Side-chain swaps in a nanobody against a DUF4248 protein

The target is a DUF4248 domain-containing protein from Bacteroidaceae.

Target sequence: MNLNERSCVAEETGEFRLRIYHKSELARMYFPQSRQKTASQNLSRWIQGCPELWEGLRRMGYEKTRKYYLKPEVELIVKCLGEP

Starting nanobody, numbered sequentially rather than by an antibody scheme: QLQLVETGGGLVKPGGSLRLSCVVSGFSVYRAIMAWVRQAPGKELEWVSSIRNREGIIYYEDSVKGRFTISTDNAKNTLYLQMSSLKPEDTAVYYCARGPPGTVEMAFWGQGTQVTVSS

Predicted starting complex, target first:
Amino acid sequence: MNLNERSCVAEETGEFRLRIYHKSELARMYFPQSRQKTASQNLSRWIQGCPELWEGLRRMGYEKTRKYYLKPEVELIVKCLGEP
Amino acid sequence: QLQLVETGGGLVKPGGSLRLSCVVSGFSVYRAIMAWVRQAPGKELEWVSSIRNREGIIYYEDSVKGRFTISTDNAKNTLYLQMSSLKPEDTAVYYCARGPPGTVEMAFWGQGTQVTVSS
Repeated sequence: MNLNERSCVAEETGEFRLRIYHKSELARMYFPQSRQKTASQNLSRWIQGCPELWEGLRRMGYEKTRKYYLKPEVELIVKCLGEP
Repeated sequence: QLQLVETGGGLVKPGGSLRLSCVVSGFSVYRAIMAWVRQAPGKELEWVSSIRNREGIIYYEDSVKGRFTISTDNAKNTLYLQMSSLKPEDTAVYYCARGPPGTVEMAFWGQGTQVTVSS
């Protein structure tokens, strides 16, 4: 099991990690003081209101019906909106 | 705890200058996208300027372009707005905020600082 590699390396507590996220999880990270529905709506509006980001996601095959962002999609989101 | 504290507002005559500051706690101004937003008396919120400091990209609303300069001091985690050639129509409460450029839908807001441009 490769998870047994000792994690004593690179323990950057509080650092944002590039990985797959459920949409609701990422939205709450950007809007931690909002209710879940509001956070999700706000993140969606931020993404669609940034043409560079929206078009980039579509080129990657992003679909609104998915419940998560894939790692490359998260990378683009963070590049365009900053880290949460 | 997240905190954005604006200072530097005041009364100034037309043609004058002011520098607004926003000290940020709880997140990095370097890694976020920061903005200035203003609200004139009786008017809607208006986005003024944004900085994507990590990418070196700066945005201005057309009416302030050439007169206002947004910048950061990353060591102090502080956002600035240098305002020059001020006009009476620049009179507003100015807010430091976190969010994408060209919108007033921000994740976090400061409490604002009043700028009054009057003879």

All structures and binding changes described here are computed predictions, not measurements.

The first candidate makes the swap E105→I in the binder's CDR3 loop. The starting design cannot be placed reliably on the target, so the glutamate has no contacts to describe. In predicted binding, this variant far outperforms the start and becomes the running best. I105 lies against the target's helical residues N42, R45 and W46, and its backbone hydrogen-bonds to W46. A branched hydrocarbon probably suits the tryptophan ring and the nonpolar stem of the arginine, whereas a charged glutamate would be costly to pull away from water.

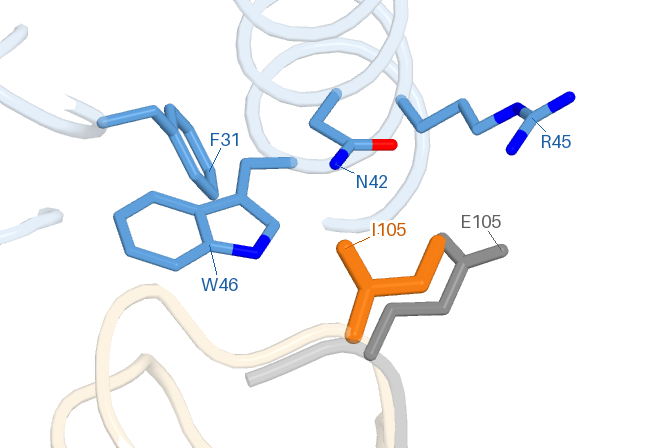
E105→I, with the old side chain in gray, the new one in orange, and target residues F31, N42, R45 and W46 in blue. In every panel, a dashed line is a polar contact in that particular model; the description keeps to bonds found in a majority of the models.

Next comes R98→L, at the base of CDR3. The arginine hydrogen-bonds to the backbone of target E83 and P84, at the very end of the chain, and rests against P84. R98→L greatly weakens predicted binding, so the arginine stays. With leucine, the binder no longer has a dependable placement. A leucine side chain cannot donate hydrogen bonds, which suggests that the arginine's polar grip on the target's tail helps position the whole nanobody.

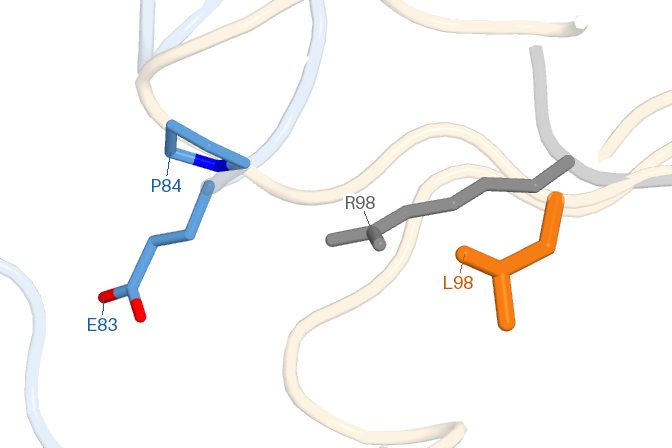
R98→L laid onto the earlier design's pose, with target residues E83 and P84.

In CDR1, R31→F replaces a residue that leans on target E83 and shares a backbone-to-backbone hydrogen bond with it. The modelled outcome for engagement of the target is a loss, and R31 is retained. Phenylalanine keeps both the hydrogen bond and the packing, so these contacts do not explain the result. One possibility is that a positive charge is useful near the acidic E83.

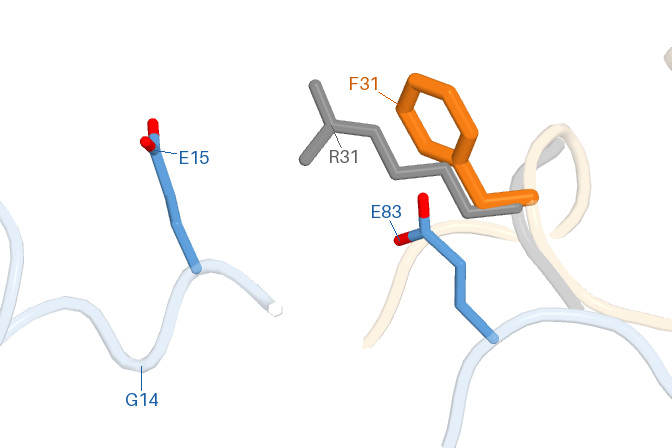
R31→F, shown with target residues G14, E15 and E83.

The swap A107→S adds a hydroxyl to a CDR3 alanine that nestles against target F31 and W46. Assessed against the target, the variant shows a loss in predicted affinity and is set aside. Serine still meets both rings and adds a hydrogen bond to the backbone of target Y30. That bond may not repay the cost of stripping water from a hydroxyl in an aromatic setting. A new hydrogen bond is not automatically a net gain.

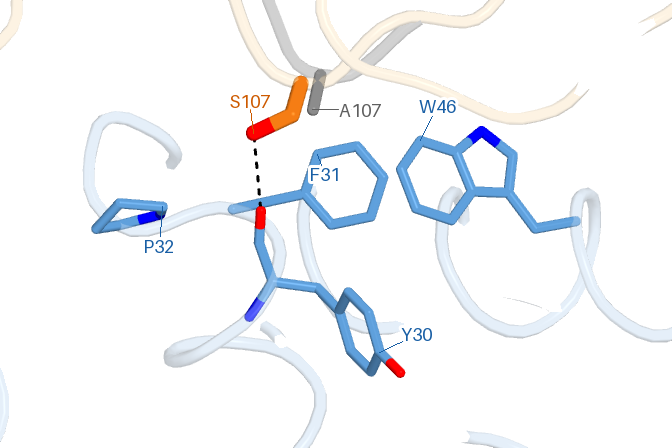
A107→S among target residues Y30, F31, P32 and W46.

In CDR2, R52→L changes an arginine that hydrogen-bonds to the backbone of target K79 and touches C80. Checked computationally, it looks like an upgrade, and L52 joins I105 in the running best. Leucine gives up the hydrogen bond but sits against both C80 and G82 of the target. Its nonpolar shape probably fits this spot, where a helix gives way to a loop and glycine leaves the backbone accessible.

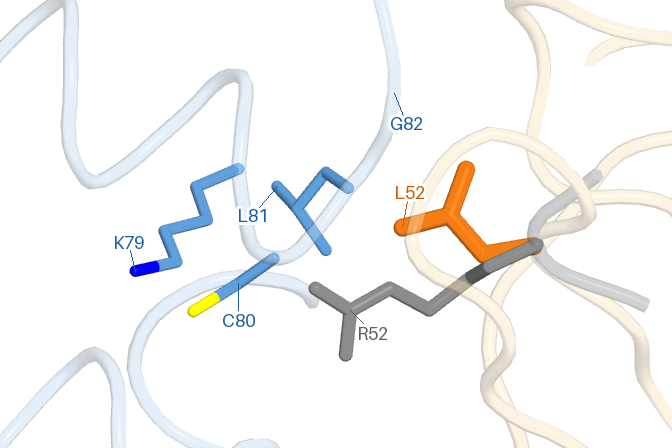
R52→L beside target residues K79, C80, L81 and G82.

At the same position, L52→T puts a smaller, partly polar residue in place of the leucine that covers target C80 and G82. The variant's predicted binding falls far below that of the running best, which keeps its leucine. Threonine makes no lasting contact with the target. It branches close to the backbone and is probably too short to span the gap that leucine fills.

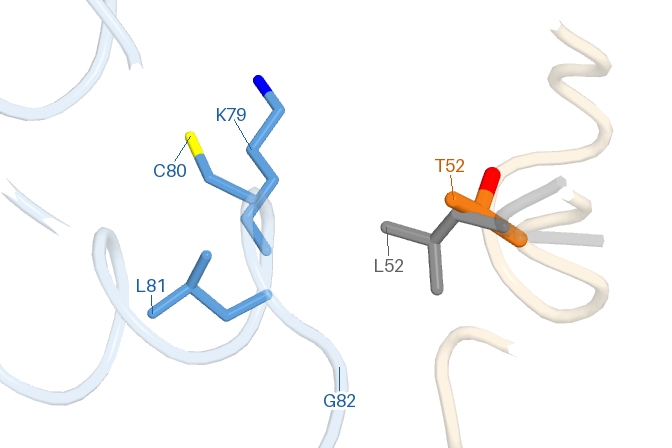
L52→T beside target residues K79, C80, L81 and G82.

The candidate N53→A/I57→K alters two CDR2 residues, neither of which touches the target consistently. The pair improves predicted binding, and both swaps are carried forward. A53 still has no settled contact, while K57 forms a salt bridge with target E52 and hydrogen-bonds to the backbone of target K79. Lysine's long reach and charged tip offer a plausible explanation, but the swaps arrive together, so their contributions cannot be separated.

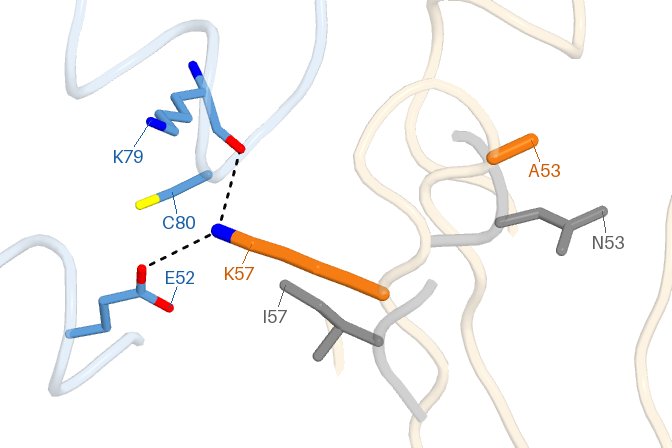
N53→A/I57→K, shown with target residues E52, K79 and C80.

Back in CDR3, P100→V replaces a proline that rests on target W46 and L81. The computed result for target engagement is a large loss, so proline remains. Valine keeps the contact with W46 but loses L81. Although the two side chains are similar in size, proline's ring also restricts the backbone, and it may hold the loop in a shape that reaches both target residues.

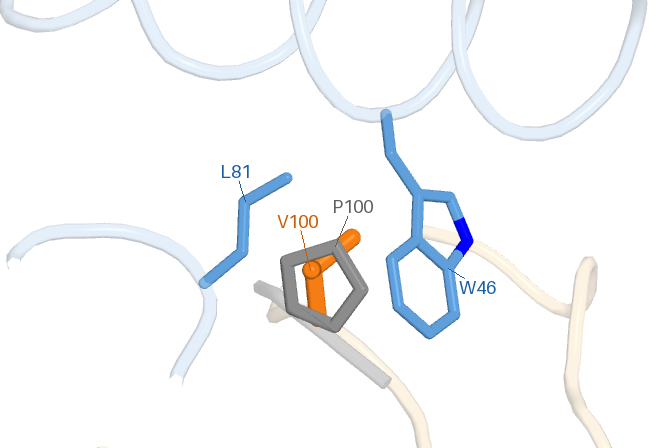
P100→V with target residues W46 and L81.

With L52→W, a broad aromatic ring takes the place of the CDR2 leucine lying on target C80 and G82. Modelled against the target, this variant shows a large drop in affinity and is not kept. Tryptophan touches target K79 as well as C80 and G82. Elsewhere, however, binder R31 loses its hold on target E83, including the backbone hydrogen bond, the packing and a salt bridge present in the running best. The bulky ring probably shifts the binder enough to pull CDR1 away.

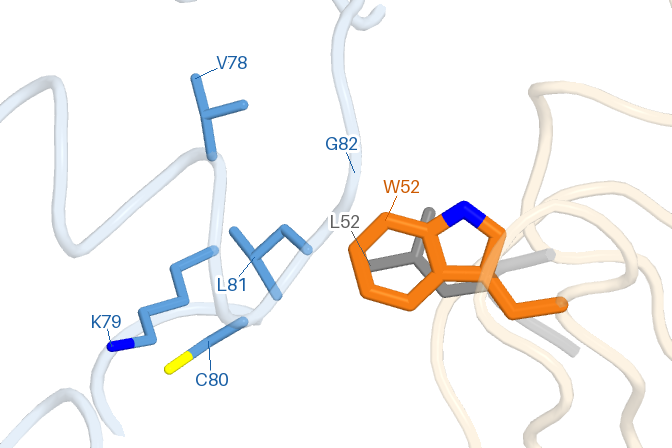
L52→W with target residues V78, K79, C80, L81 and G82.

The candidate K57→R/I105→Q edits CDR2 and CDR3 together. K57 pairs with target E52 and bonds to the K79 backbone, while I105 lies against target N42, R45 and W46. In silico, the combination looks like a downgrade, and neither swap is adopted. R57 reproduces the lysine's contacts. Q105 gains a hydrogen bond to N42, still touches N42 and R45, and keeps its backbone bond to W46, but no longer packs against that tryptophan. Losing this nonpolar contact is a likely cause, though an effect of R57 cannot be excluded.

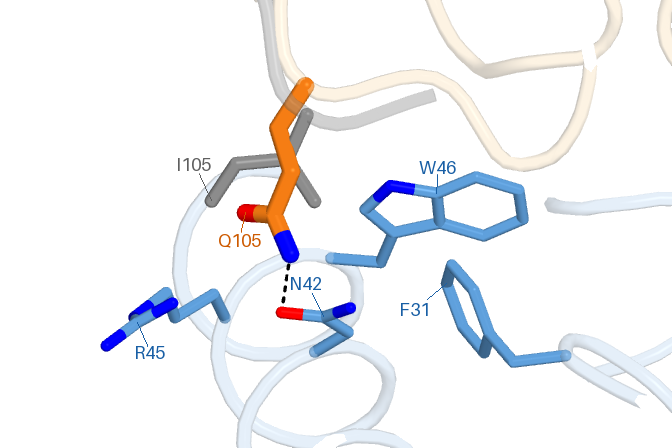
The I105→Q swap with target residues F31, N42, R45 and W46.

In CDR1, I33→H exchanges an isoleucine that contacts target L81. The variant's predicted binding roughly parallels that of the running best, which keeps I33. Histidine preserves the L81 contact and adds a hydrogen bond to the backbone of target C80. The benefit of that bond may be offset by the cost of partly burying a more polar side chain.

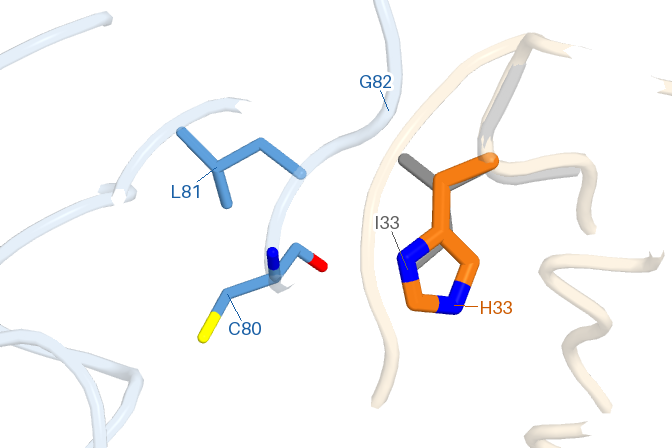
I33→H next to target residues C80, L81 and G82.

Also in CDR1, F27→H changes a phenylalanine with no persistent target contact. The swap has essentially no effect on predicted binding and is left out. H27 reaches target P84, touching it and hydrogen-bonding to its backbone, while binder R98 loses those same interactions. One binder residue appears simply to take over from another, leaving little net difference.

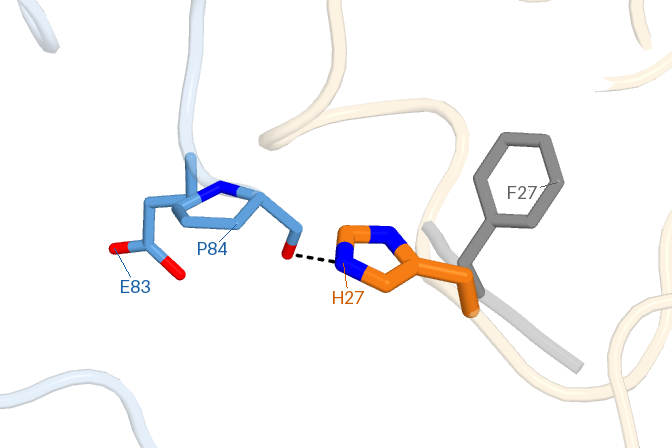
F27→H with target residues E83 and P84.

The neighboring swap G26→E puts a negative charge on a CDR1 position that does not regularly meet the target. The predicted outcome for engagement is no real change, and glycine stays. Glutamate finds no stable partner either. It probably remains in water, where its size and charge matter little to the interface.

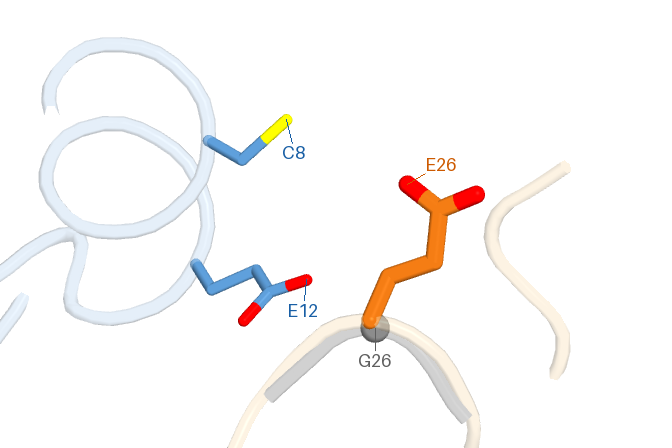
G26→E, shown with target residues C8 and E12.

The candidate A32→N/G99→W enlarges two small residues. A32 in CDR1 only grazes target G82 and E83, and G99 in CDR3 just brushes target W46. Evaluated against the target, the variant shows a steep loss in expected affinity, and both swaps are dropped. No trustworthy bound arrangement emerges, so there are no new contacts to interpret. Either larger side chain could crowd the interface or distort its own loop, and this pair cannot tell us which.

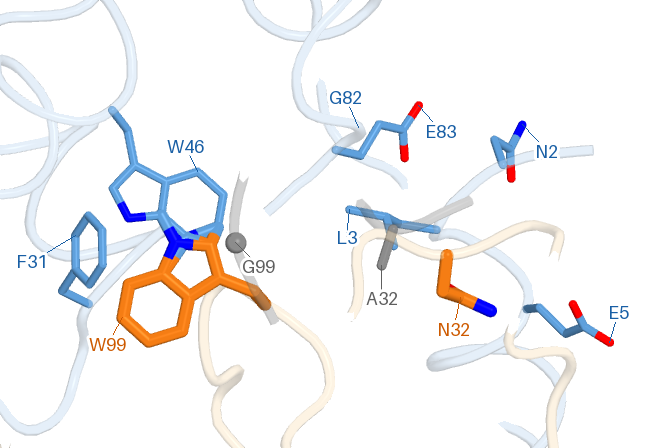
A32→N/G99→W with target residues including F31, W46, G82 and E83.

In CDR3, M106→Y replaces a methionine in glancing contact with target F31 and W46. On computational inspection it looks like a step down, so methionine is retained. Tyrosine touches the same rings just as lightly, and binder I105 gains a contact with target F31. These contacts do not account for the decline.

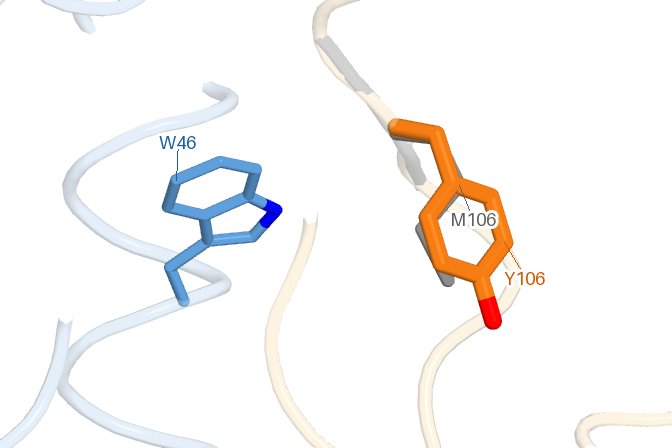
M106→Y near target residue W46.

The swap G99→M changes only the CDR3 glycine that skims target W46. In predicted binding, this variant trails the running best by a wide margin, and G99 is kept. The binder again lacks a reliable placement. Glycine may be needed because space is tight or because the loop uses backbone angles that other residues resist. Either would also fit the earlier candidate containing W99, without showing that N32 was harmless there.

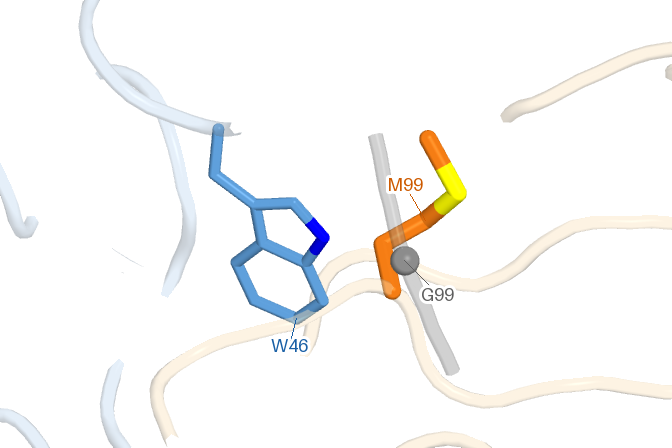
G99→M laid onto the earlier design's pose, with target residue W46.

With G26→K, a positive charge goes onto the CDR1 glycine that has no regular partner on the target. The swap leaves predicted binding about where it was and is not carried forward. Lysine likewise forms no lasting contact. Since opposite charges give the same result, this position probably lies outside the working interface.

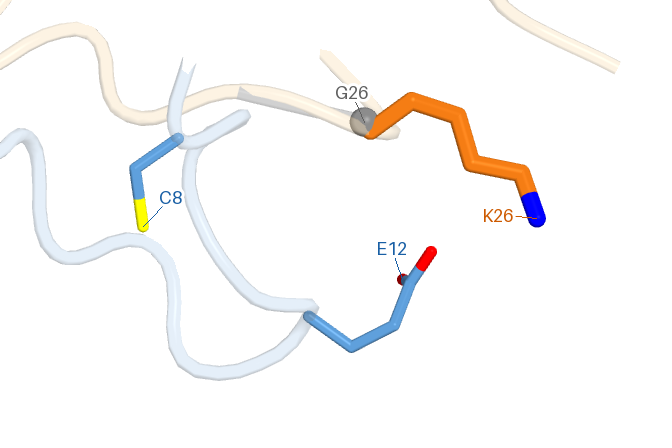
G26→K, shown with target residues C8 and E12.

The best design overall carries R52→L/N53→A/I57→K/E105→I. It has a confidently modelled interface and is predicted to bind far better than the start.

Its sequence: QLQLVETGGGLVKPGGSLRLSCVVSGFSVYRAIMAWVRQAPGKELEWVSSILAREGKIYYEDSVKGRFTISTDNAKNTLYLQMSSLKPEDTAVYYCARGPPGTVIMAFWGQGTQVTVSS

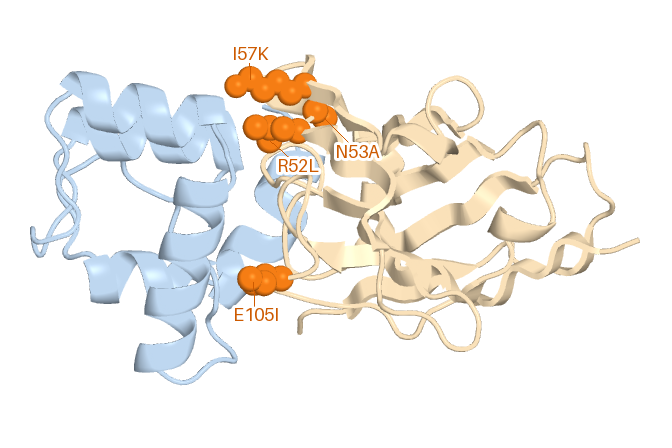
The whole final complex, with the target in pale blue, the binder in pale orange, and side chains that differ from the start as orange spheres.

The predictions favor a binder that meets the target's aromatic patch around F31 and W46 with compact, nonpolar CDR3 residues. That means isoleucine at 105 against target N42, R45 and W46, proline at 100 across target W46 and L81, and alanine at 107 against both rings. Binder F108 extends this surface to target P32 and Q33, although no candidate varies it.

Along the target's final stretch, K79 to P84, the predictions favor positively charged hydrogen-bond donors around a well-fitted nonpolar contact. Binder R98 holds the backbone of target E83 and P84, binder R31 pairs with E83, and binder K57, introduced together with A53, links target E52 and K79. Binder R54 and E55, both unvaried, meet target E83 and K79 respectively. Binder position 52 does best with leucine, ahead of arginine and far ahead of the smaller threonine or the larger tryptophan, while position 33 accepts isoleucine or histidine against target L81.

The predictions argue against giving up the binder's arginines at 31 and 98 for hydrophobic residues, adding bulk at glycine 99, putting valine at 100 or tyrosine at 106, and bringing polar side chains against target W46. Charge at binder position 26 makes little difference, and an added hydrogen bond seems to offer little when it merely displaces another or comes at the expense of nonpolar fit.